The binder covered a largely helical surface of the Bacillus subtilis arsenical resistance operon repressor. Leucines and aromatic residues from near both ends of the target chain formed a hydrophobic patch there, bordered by glutamates, lysines and a short loop with accessible backbone groups. The starting design, a 70-residue minibinder, met this surface with its first and third helices. Every structure and outcome described here was computed, and none rests on a binding measurement.

Target sequence: MDETKSELLRKYEQKFKALADQKRLEIMYELCQRGKTCVCDLTEIFEVTQSKLSYHLKILLDANLITKETKGTWSYYDLNDEEVNGLLSEELCCIFRKKGEGDCC

Starting binder, the first parent sequence: NPPPGSLWGRLFRLSTVPKLMVRALSKLLEAGEHSYMSEKEMEEIMAEYGVEDPETKRLFRKQLKKPLSQ

Backbone model:
């Protein structure tokens, strides 16, 4: 296998490893429902310490499945729609979209 | 086991499909030049993880057949 194809497969493997955890799927689902969300609201929603939440957020960020924006002293997270839509099949994408926007994903 | 149609049922299936995908991609990396996986290999992976749910199987197959694009 040439190195370029091998690197692509490894990156895809990393992304699916990031998705292979129920807590991280719950985080992504919540971001899909809410849109851009500050870390303070996420800690309240999941009733966890910020350090435990940051562990999961770092994994998702490193896999490019979510984005981070700093506005003043606040960190905001959002689903990386372009990456998720490009990675997941339409049926899996439907889990992360609001129903009623037409067909799933 | 949560009901298949509940939020937990959907998240459970979703978590399972990524695990199957990790296994499939690992096998493709080991195999070298192949960029696809046979139906037999997909069935073997699903059997390895004890996946019997037809919807989960269908989602895994669909996800694996999606072209890898840049």
């Amino acid at each position: 296998m040439d190195e370029t194809k091998s690197e692509l497969l490894r990156k895809y493997e990393q992304k699916f490893k990031a998705l292979a955890d129920q807590k991280r799927l719950e985080i992504m689902y919540e971001l899909c429902q809410r849109g851009k969300t500050c870390v303070c609201d996420l800690t309240e929603i999941f009733e966890v310490t910020q350090s435990k939440l940051s562990y999961h957020l770092k994994i998702l960020l490193d896999a490019n499945l979510i984005t981070k924006e700093t506005k003043g002293t606040w960190s905001y997270y959002d689903l990386n729609d372009e990456e998720v839509n490009g990675l997941l099949s339409e049926e899996l994408c439907c889990i992360f979209r609001k129903k009623g926007e037409g067909d799933c994903c | 086991n949560p009901p298949p149609g509940s939020l937990w049922g959907r998240l459970f299936r979703l978590s399972t499909v990524p695990k199957l995908m990790v296994r499939a991609l690992s096998k493709l990396l080991e195999a070298g030049e192949h960029s696809y996986m046979s139906e037999k290999e997909m069935e073997e992976i699903m059997a390895e993880y004890g996946v019997e749910d037809p919807e989960t199987k269908r989602l895994f197959r669909k996800q694996l057949k999606k072209p890898l694009s840049q």

## Candidate 1: positions 8 and 62

The binder received histidine in place of Trp8, which lay against target Glu26, and leucine in place of Lys62, which formed a salt bridge with target Glu91. Predicted affinity stayed about level. His8 only grazed target Gln22 and Glu26, and Leu62 touched Glu91 without pairing charges, suggesting that neither original interaction was essential.

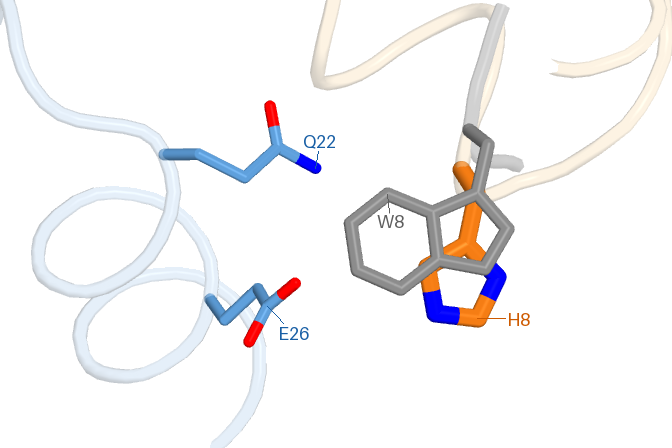
Histidine in place of Trp8 beside target Gln22 and Glu26, with the old side chain gray, the new one orange and target residues blue. These views use one predicted model apiece and draw its polar contacts as dashes; the text goes by what most predictions agree on, which may be fewer bonds.

## Candidate 2: positions 14 and 29

Serine went in place of Leu14, which sat among target Leu25, Leu92, Ile95 and Phe96, and tryptophan in place of Leu29, which met target Ser6, Leu9 and Arg10. The result was a large predicted loss, and the binder could not be placed reliably. Serine may have left the hydrophobic cluster unfilled, or tryptophan may have crowded its site; the pair did not separate these possibilities.

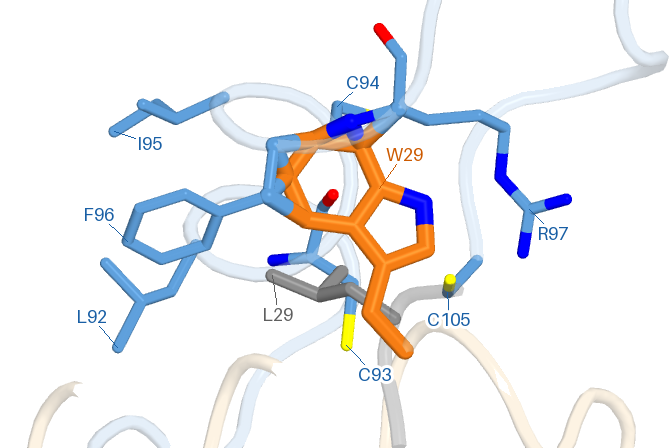
Tryptophan in place of Leu29, with the old binder overlaid on the new pose and target Leu92 through Arg97 and Cys105 drawn.

## Candidate 3: positions 11 and 29

This candidate carried valine in place of Leu11, a neighbour of target Leu25, and isoleucine in place of Leu29, next to target Ser6, Leu9 and Arg10. By the model, it was about as likely to bind as the parent sequence. Val11 kept its partner, while Ile29 traded target Ser6 for Glu13. Both sites appeared to accept similar aliphatic side chains.

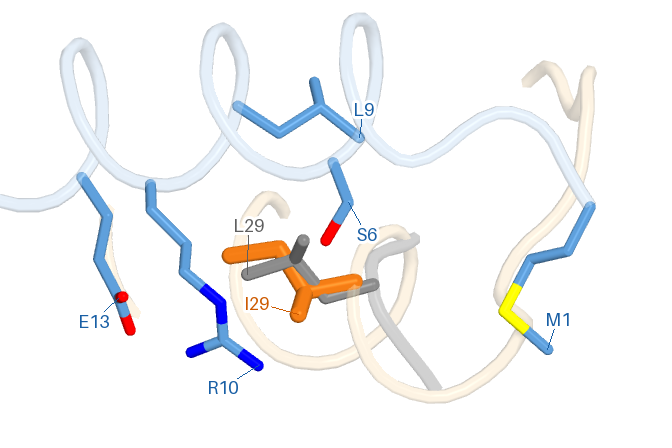
Isoleucine in place of Leu29, near target Ser6, Leu9, Arg10 and Glu13.

## Candidate 4: positions 15 and 69

The mutations were glutamate in place of Ser15, which skimmed target Leu19 through Gln22 and Leu25, and isoleucine in place of Ser69, which brushed target Tyr12. Predicted binding hardly moved. Glu15 rested against target Ala20, Gln22 and Leu25, and the Ile69 backbone hydrogen-bonded to Tyr12. Lost packing and closer like charges elsewhere may have offset these additions.

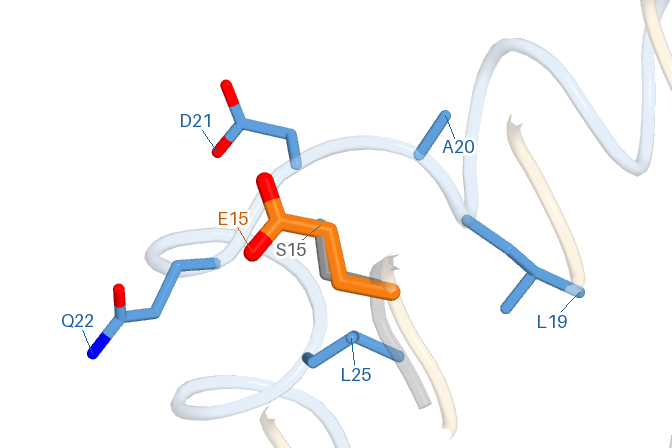
Glutamate in place of Ser15, with target Ala20, Gln22 and Leu25.

## Candidate 5: positions 18 and 22

Isoleucine stood in place of Pro18, which contacted target Phe16, Leu19 and Ala20, and threonine in place of Val22, which contacted target Phe16 and Lys17. Neither a gain nor a loss was predicted. Ile18 additionally reached target Leu25, whereas Thr22 let go of Phe16, so small opposing effects may have cancelled.

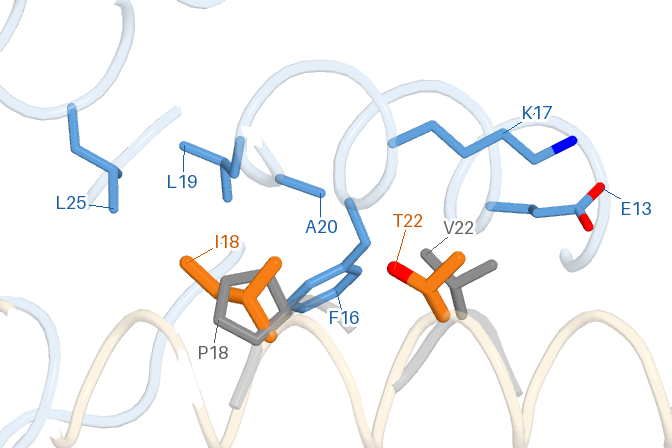
Isoleucine in place of Pro18 and threonine in place of Val22, with target Phe16, Lys17, Leu19, Ala20 and Leu25.

## Candidate 6: positions 11 and 66

Next came methionine in place of Leu11, beside target Leu25, and leucine in place of Lys66, which lay along target Leu87 and Leu88. Modelled affinity remained much the same. Met11 extended to target Glu26 and Tyr29, and Leu66 shifted to target Ser89. Extra reach at position 11 seemed to offer little in this pairing.

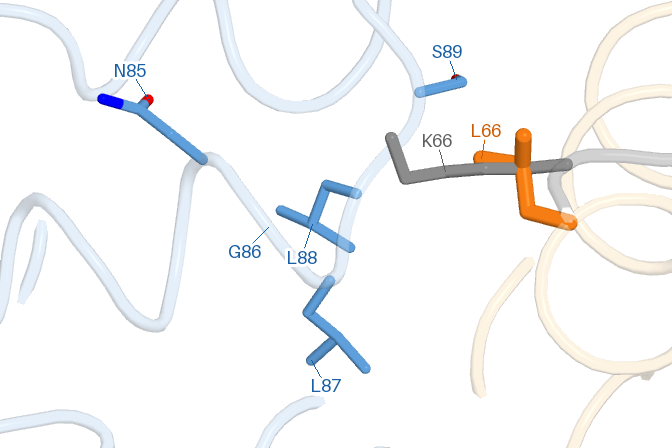
Leucine in place of Lys66, alongside target Asn85 through Ser89.

## Candidate 7: position 22

The sole mutation was tyrosine in place of Val22, which touched target Phe16 and Lys17. It left predicted binding essentially unchanged. The ring kept both partners and added target Glu13, while the binder's third helix lost some packing. The site apparently had room for an aromatic residue without needing one.

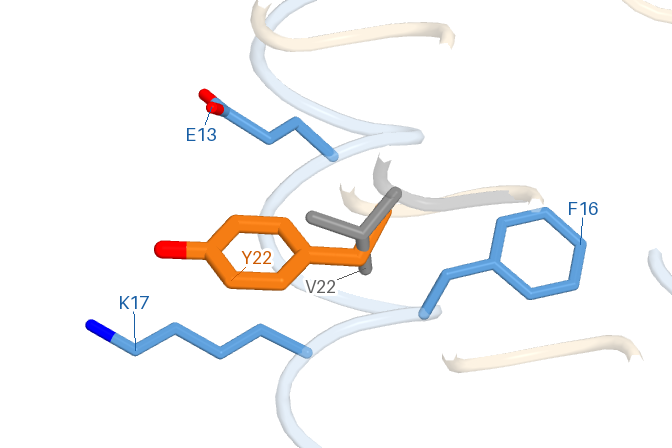
Tyrosine in place of Val22, with target Glu13, Phe16 and Lys17.

## Candidate 8: position 8

Alanine in place of Trp8 removed the ring that leaned on target Glu26. The model rated this candidate on a par with the parent sequence. Ala8 had no persistent target contact, which, together with the histidine variant, implied that the large ring contributed little.

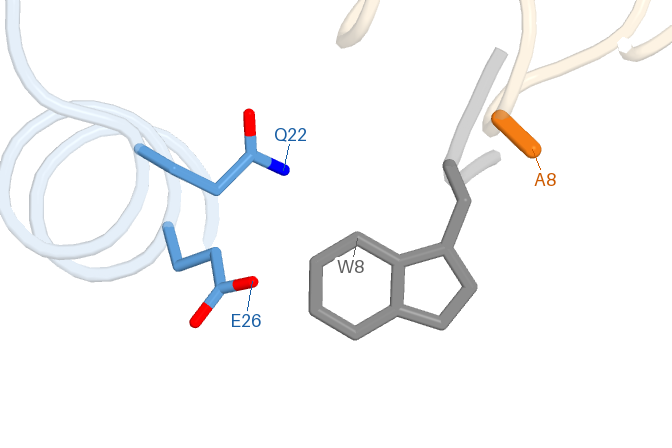
Alanine in place of Trp8, near target Gln22 and Glu26.

## Candidate 9: position 68

Alanine was put in place of Leu68, which rested on target Tyr12. Predicted affinity probably decreased, although the result was uncertain. Ala68 still met Tyr12 and also touched target Leu8, so the contacts gave no clear explanation; a methyl group may simply have buried less surface. The starting design remained the parent sequence.

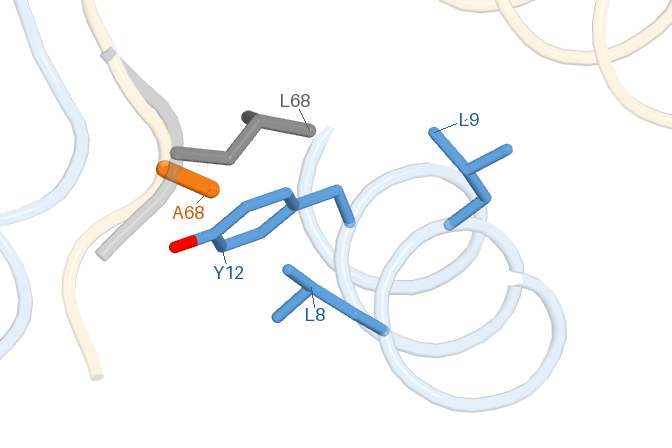
Alanine in place of Leu68, with target Leu8, Leu9 and Tyr12.

## Candidate 10: positions 18 and 32

Methionine in place of Pro18, which faced target Phe16, Leu19 and Ala20, was paired with glutamate in place of Gly32, a loop residue with no lasting target contact. Together they were predicted to boost binding, and this candidate became the parent sequence. Met18 kept proline's partners and added target Leu88, while Glu32 and target Met1 formed a hydrogen bond between their backbones. Removing a helical proline or restraining the loop could have helped, but neither mutation was tested alone, and proline had also been removed in candidate 5 without a net gain.

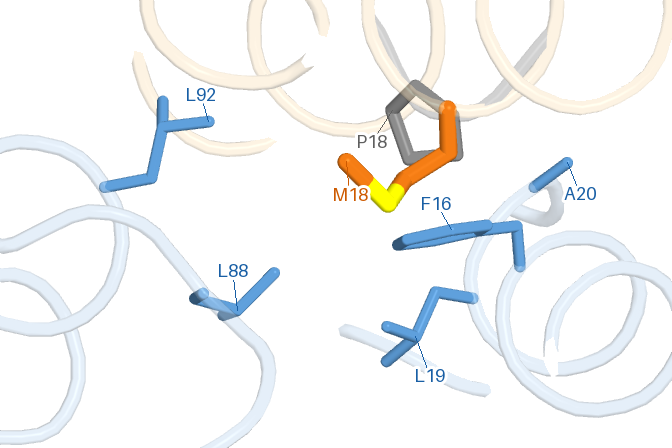
Methionine in place of Pro18, among target Phe16, Leu19, Ala20, Leu88 and Leu92.

## Candidate 11: positions 28 and 66

Isoleucine went in place of Leu28, which lightly touched target Met1 and Leu9, and tyrosine in place of Lys66, which met target Leu87 and Leu88 and hydrogen-bonded to the Gly86 backbone. This candidate was less likely to bind, by the model, and was set aside. Both new residues preserved the old contacts, but binder Leu68 and Ser69 lost their hold on target Tyr12. That shift, or isoleucine's lower helix propensity, may have been responsible.

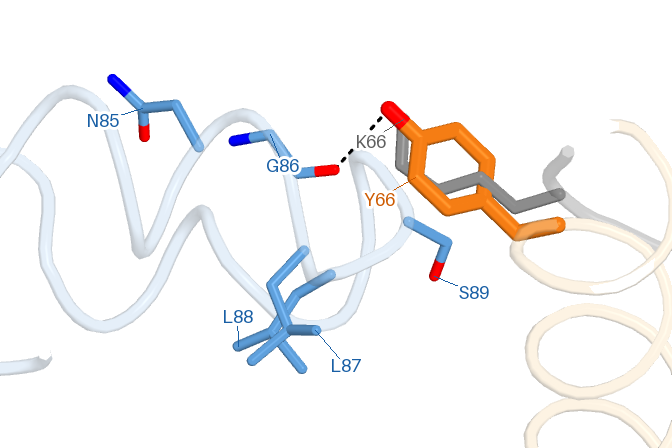
Tyrosine in place of Lys66, alongside target Asn85 through Ser89.

## Candidate 12: positions 14 and 69

This pair comprised tyrosine in place of Leu14, nestled among target Leu25, Leu92, Ile95 and Phe96, and leucine in place of Ser69, whose backbone hydrogen-bonded to target Tyr12. Computed affinity held steady, and the parent sequence stayed. Tyr14 retained Leu92 and Ile95 and hydrogen-bonded to the backbone of target Glu91, while Leu69 met target Lys5. The ring probably supplied enough nonpolar surface to stand in for leucine.

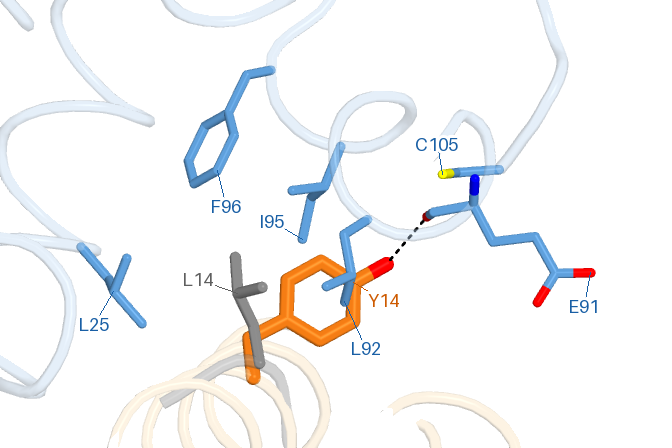
Tyrosine in place of Leu14, with target Leu25, Glu91, Leu92, Ile95 and Phe96.

## Candidate 13: positions 8 and 18

The binder took alanine in place of Trp8, by then against target Gln22, and alanine in place of Met18, which touched target Phe16, Leu19, Ala20 and Leu88. A slight predicted gain followed, and both mutations entered the parent sequence. The Ala8 backbone hydrogen-bonded to Gln22, Ala18 kept every partner except Leu88, and binder Gln63 regained contact with Phe16. A small, helix-friendly residue seemed sufficient at position 18, although neither mutation was isolated in this background.

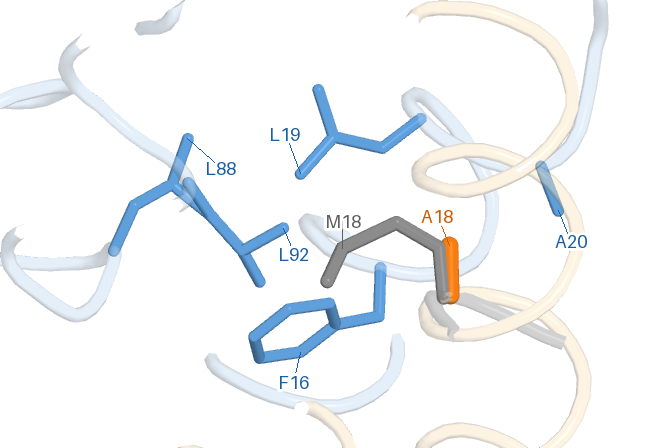
Alanine in place of Met18, among target Phe16, Leu19, Ala20, Leu88 and Leu92.

## Candidate 14: position 12

Alanine was tried in place of Phe12, whose backbone hydrogen-bonded to target Gln22. No appreciable change in binding was predicted, and the mutation was not kept. Ala12 made only glancing contact with Gln22, suggesting that neither the ring nor that bond mattered much.

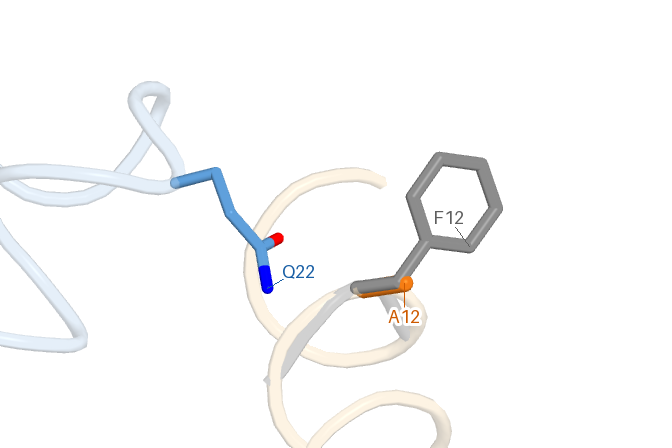
Alanine in place of Phe12, beside target Gln22.

## Candidate 15: position 63

Asparagine in place of Gln63 shortened a side chain that touched target Phe16, Leu88 and Leu92 and hydrogen-bonded to the target backbone at Leu87 and Ser89. Predicted affinity increased slightly, making this the parent sequence. Asn63 concentrated on Ser89, bonding to both its backbone and its side chain, while the backbones of binder Pro67 and Leu68 gained hydrogen bonds to target Lys5. The shorter amide may have matched the loop more closely and let the binder's tail resettle.

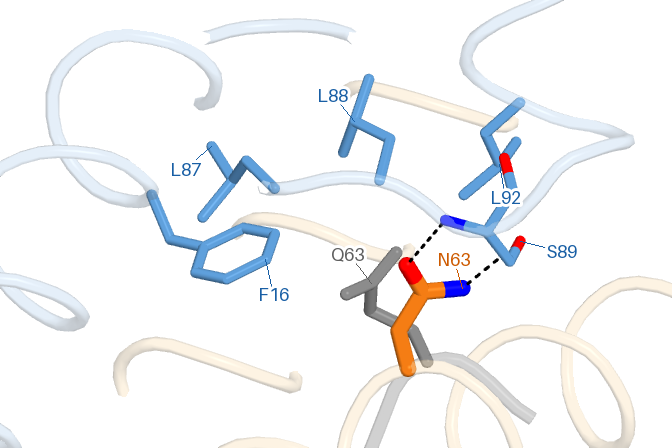
Asparagine in place of Gln63, with target Phe16, Leu87, Leu88, Ser89 and Leu92.

## Candidate 16: position 68

Glutamine went in place of Leu68, which engaged target Lys5 through its backbone. The mutation was predicted to diminish binding and was dropped. Gln68 lay against target Leu8 and Tyr12 without the Lys5 bond. Given the probable loss with alanine, the position seemed to prefer a sizeable nonpolar side chain, perhaps to position the end of the helix.

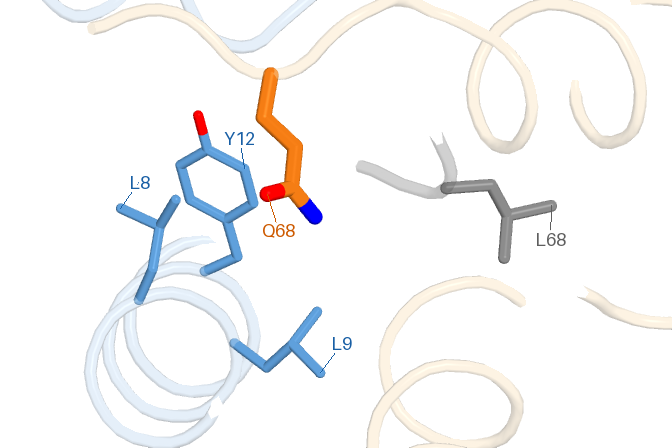
Glutamine in place of Leu68, with the old binder overlaid on the new pose and target Leu8, Leu9 and Tyr12 drawn.

## The resulting design

Candidate 15 was the best overall, with a confidently modelled interface and a large predicted gain over the start. It carried alanine in place of both Trp8 and Pro18, glutamate in place of Gly32 and asparagine in place of Gln63.

Final binder sequence: NPPPGSLAGRLFRLSTVAKLMVRALSKLLEAEEHSYMSEKEMEEIMAEYGVEDPETKRLFRKNLKKPLSQ

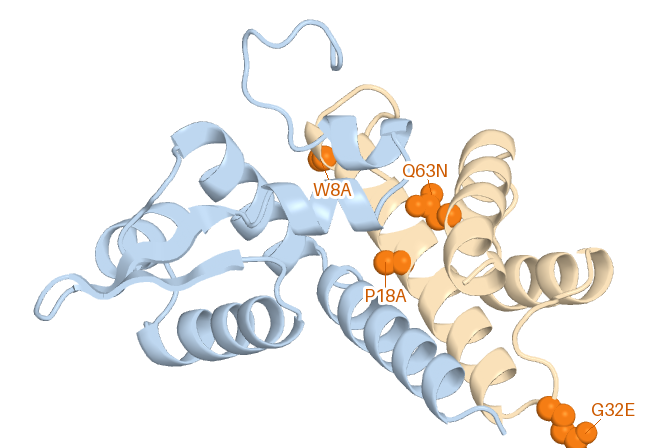
The whole final complex, with the target pale blue, the binder pale orange and side chains that differ from the start as orange spheres.

## What the predictions favored

The predictions favored a nonpolar face along the binder's first helix. Binder Leu14 occupied the cluster around target Leu25, Leu92, Ile95 and Phe96; binder Ala18, Met21 and Val22 surrounded target Phe16; and binder Leu25 and Leu29 continued the stripe over target Tyr12 and Leu9. Alanine sufficed at binder positions 8, 12 and 18, while positions 11 and 22 tolerated several sizes.

On the third helix, the preferred arrangement had a short amide at binder position 63 bonding to target Ser89, with leucine kept at 68. Binder Arg58 and Lys62 paired with target Glu91, although the lysine appeared replaceable. Glutamate at binder position 32 was supported only as part of a pair.

The predictions argued against glutamine, and probably alanine, at binder position 68. They also disfavored isoleucine at 28 combined with tyrosine at 66 and, most strongly, serine at 14 combined with tryptophan at 29.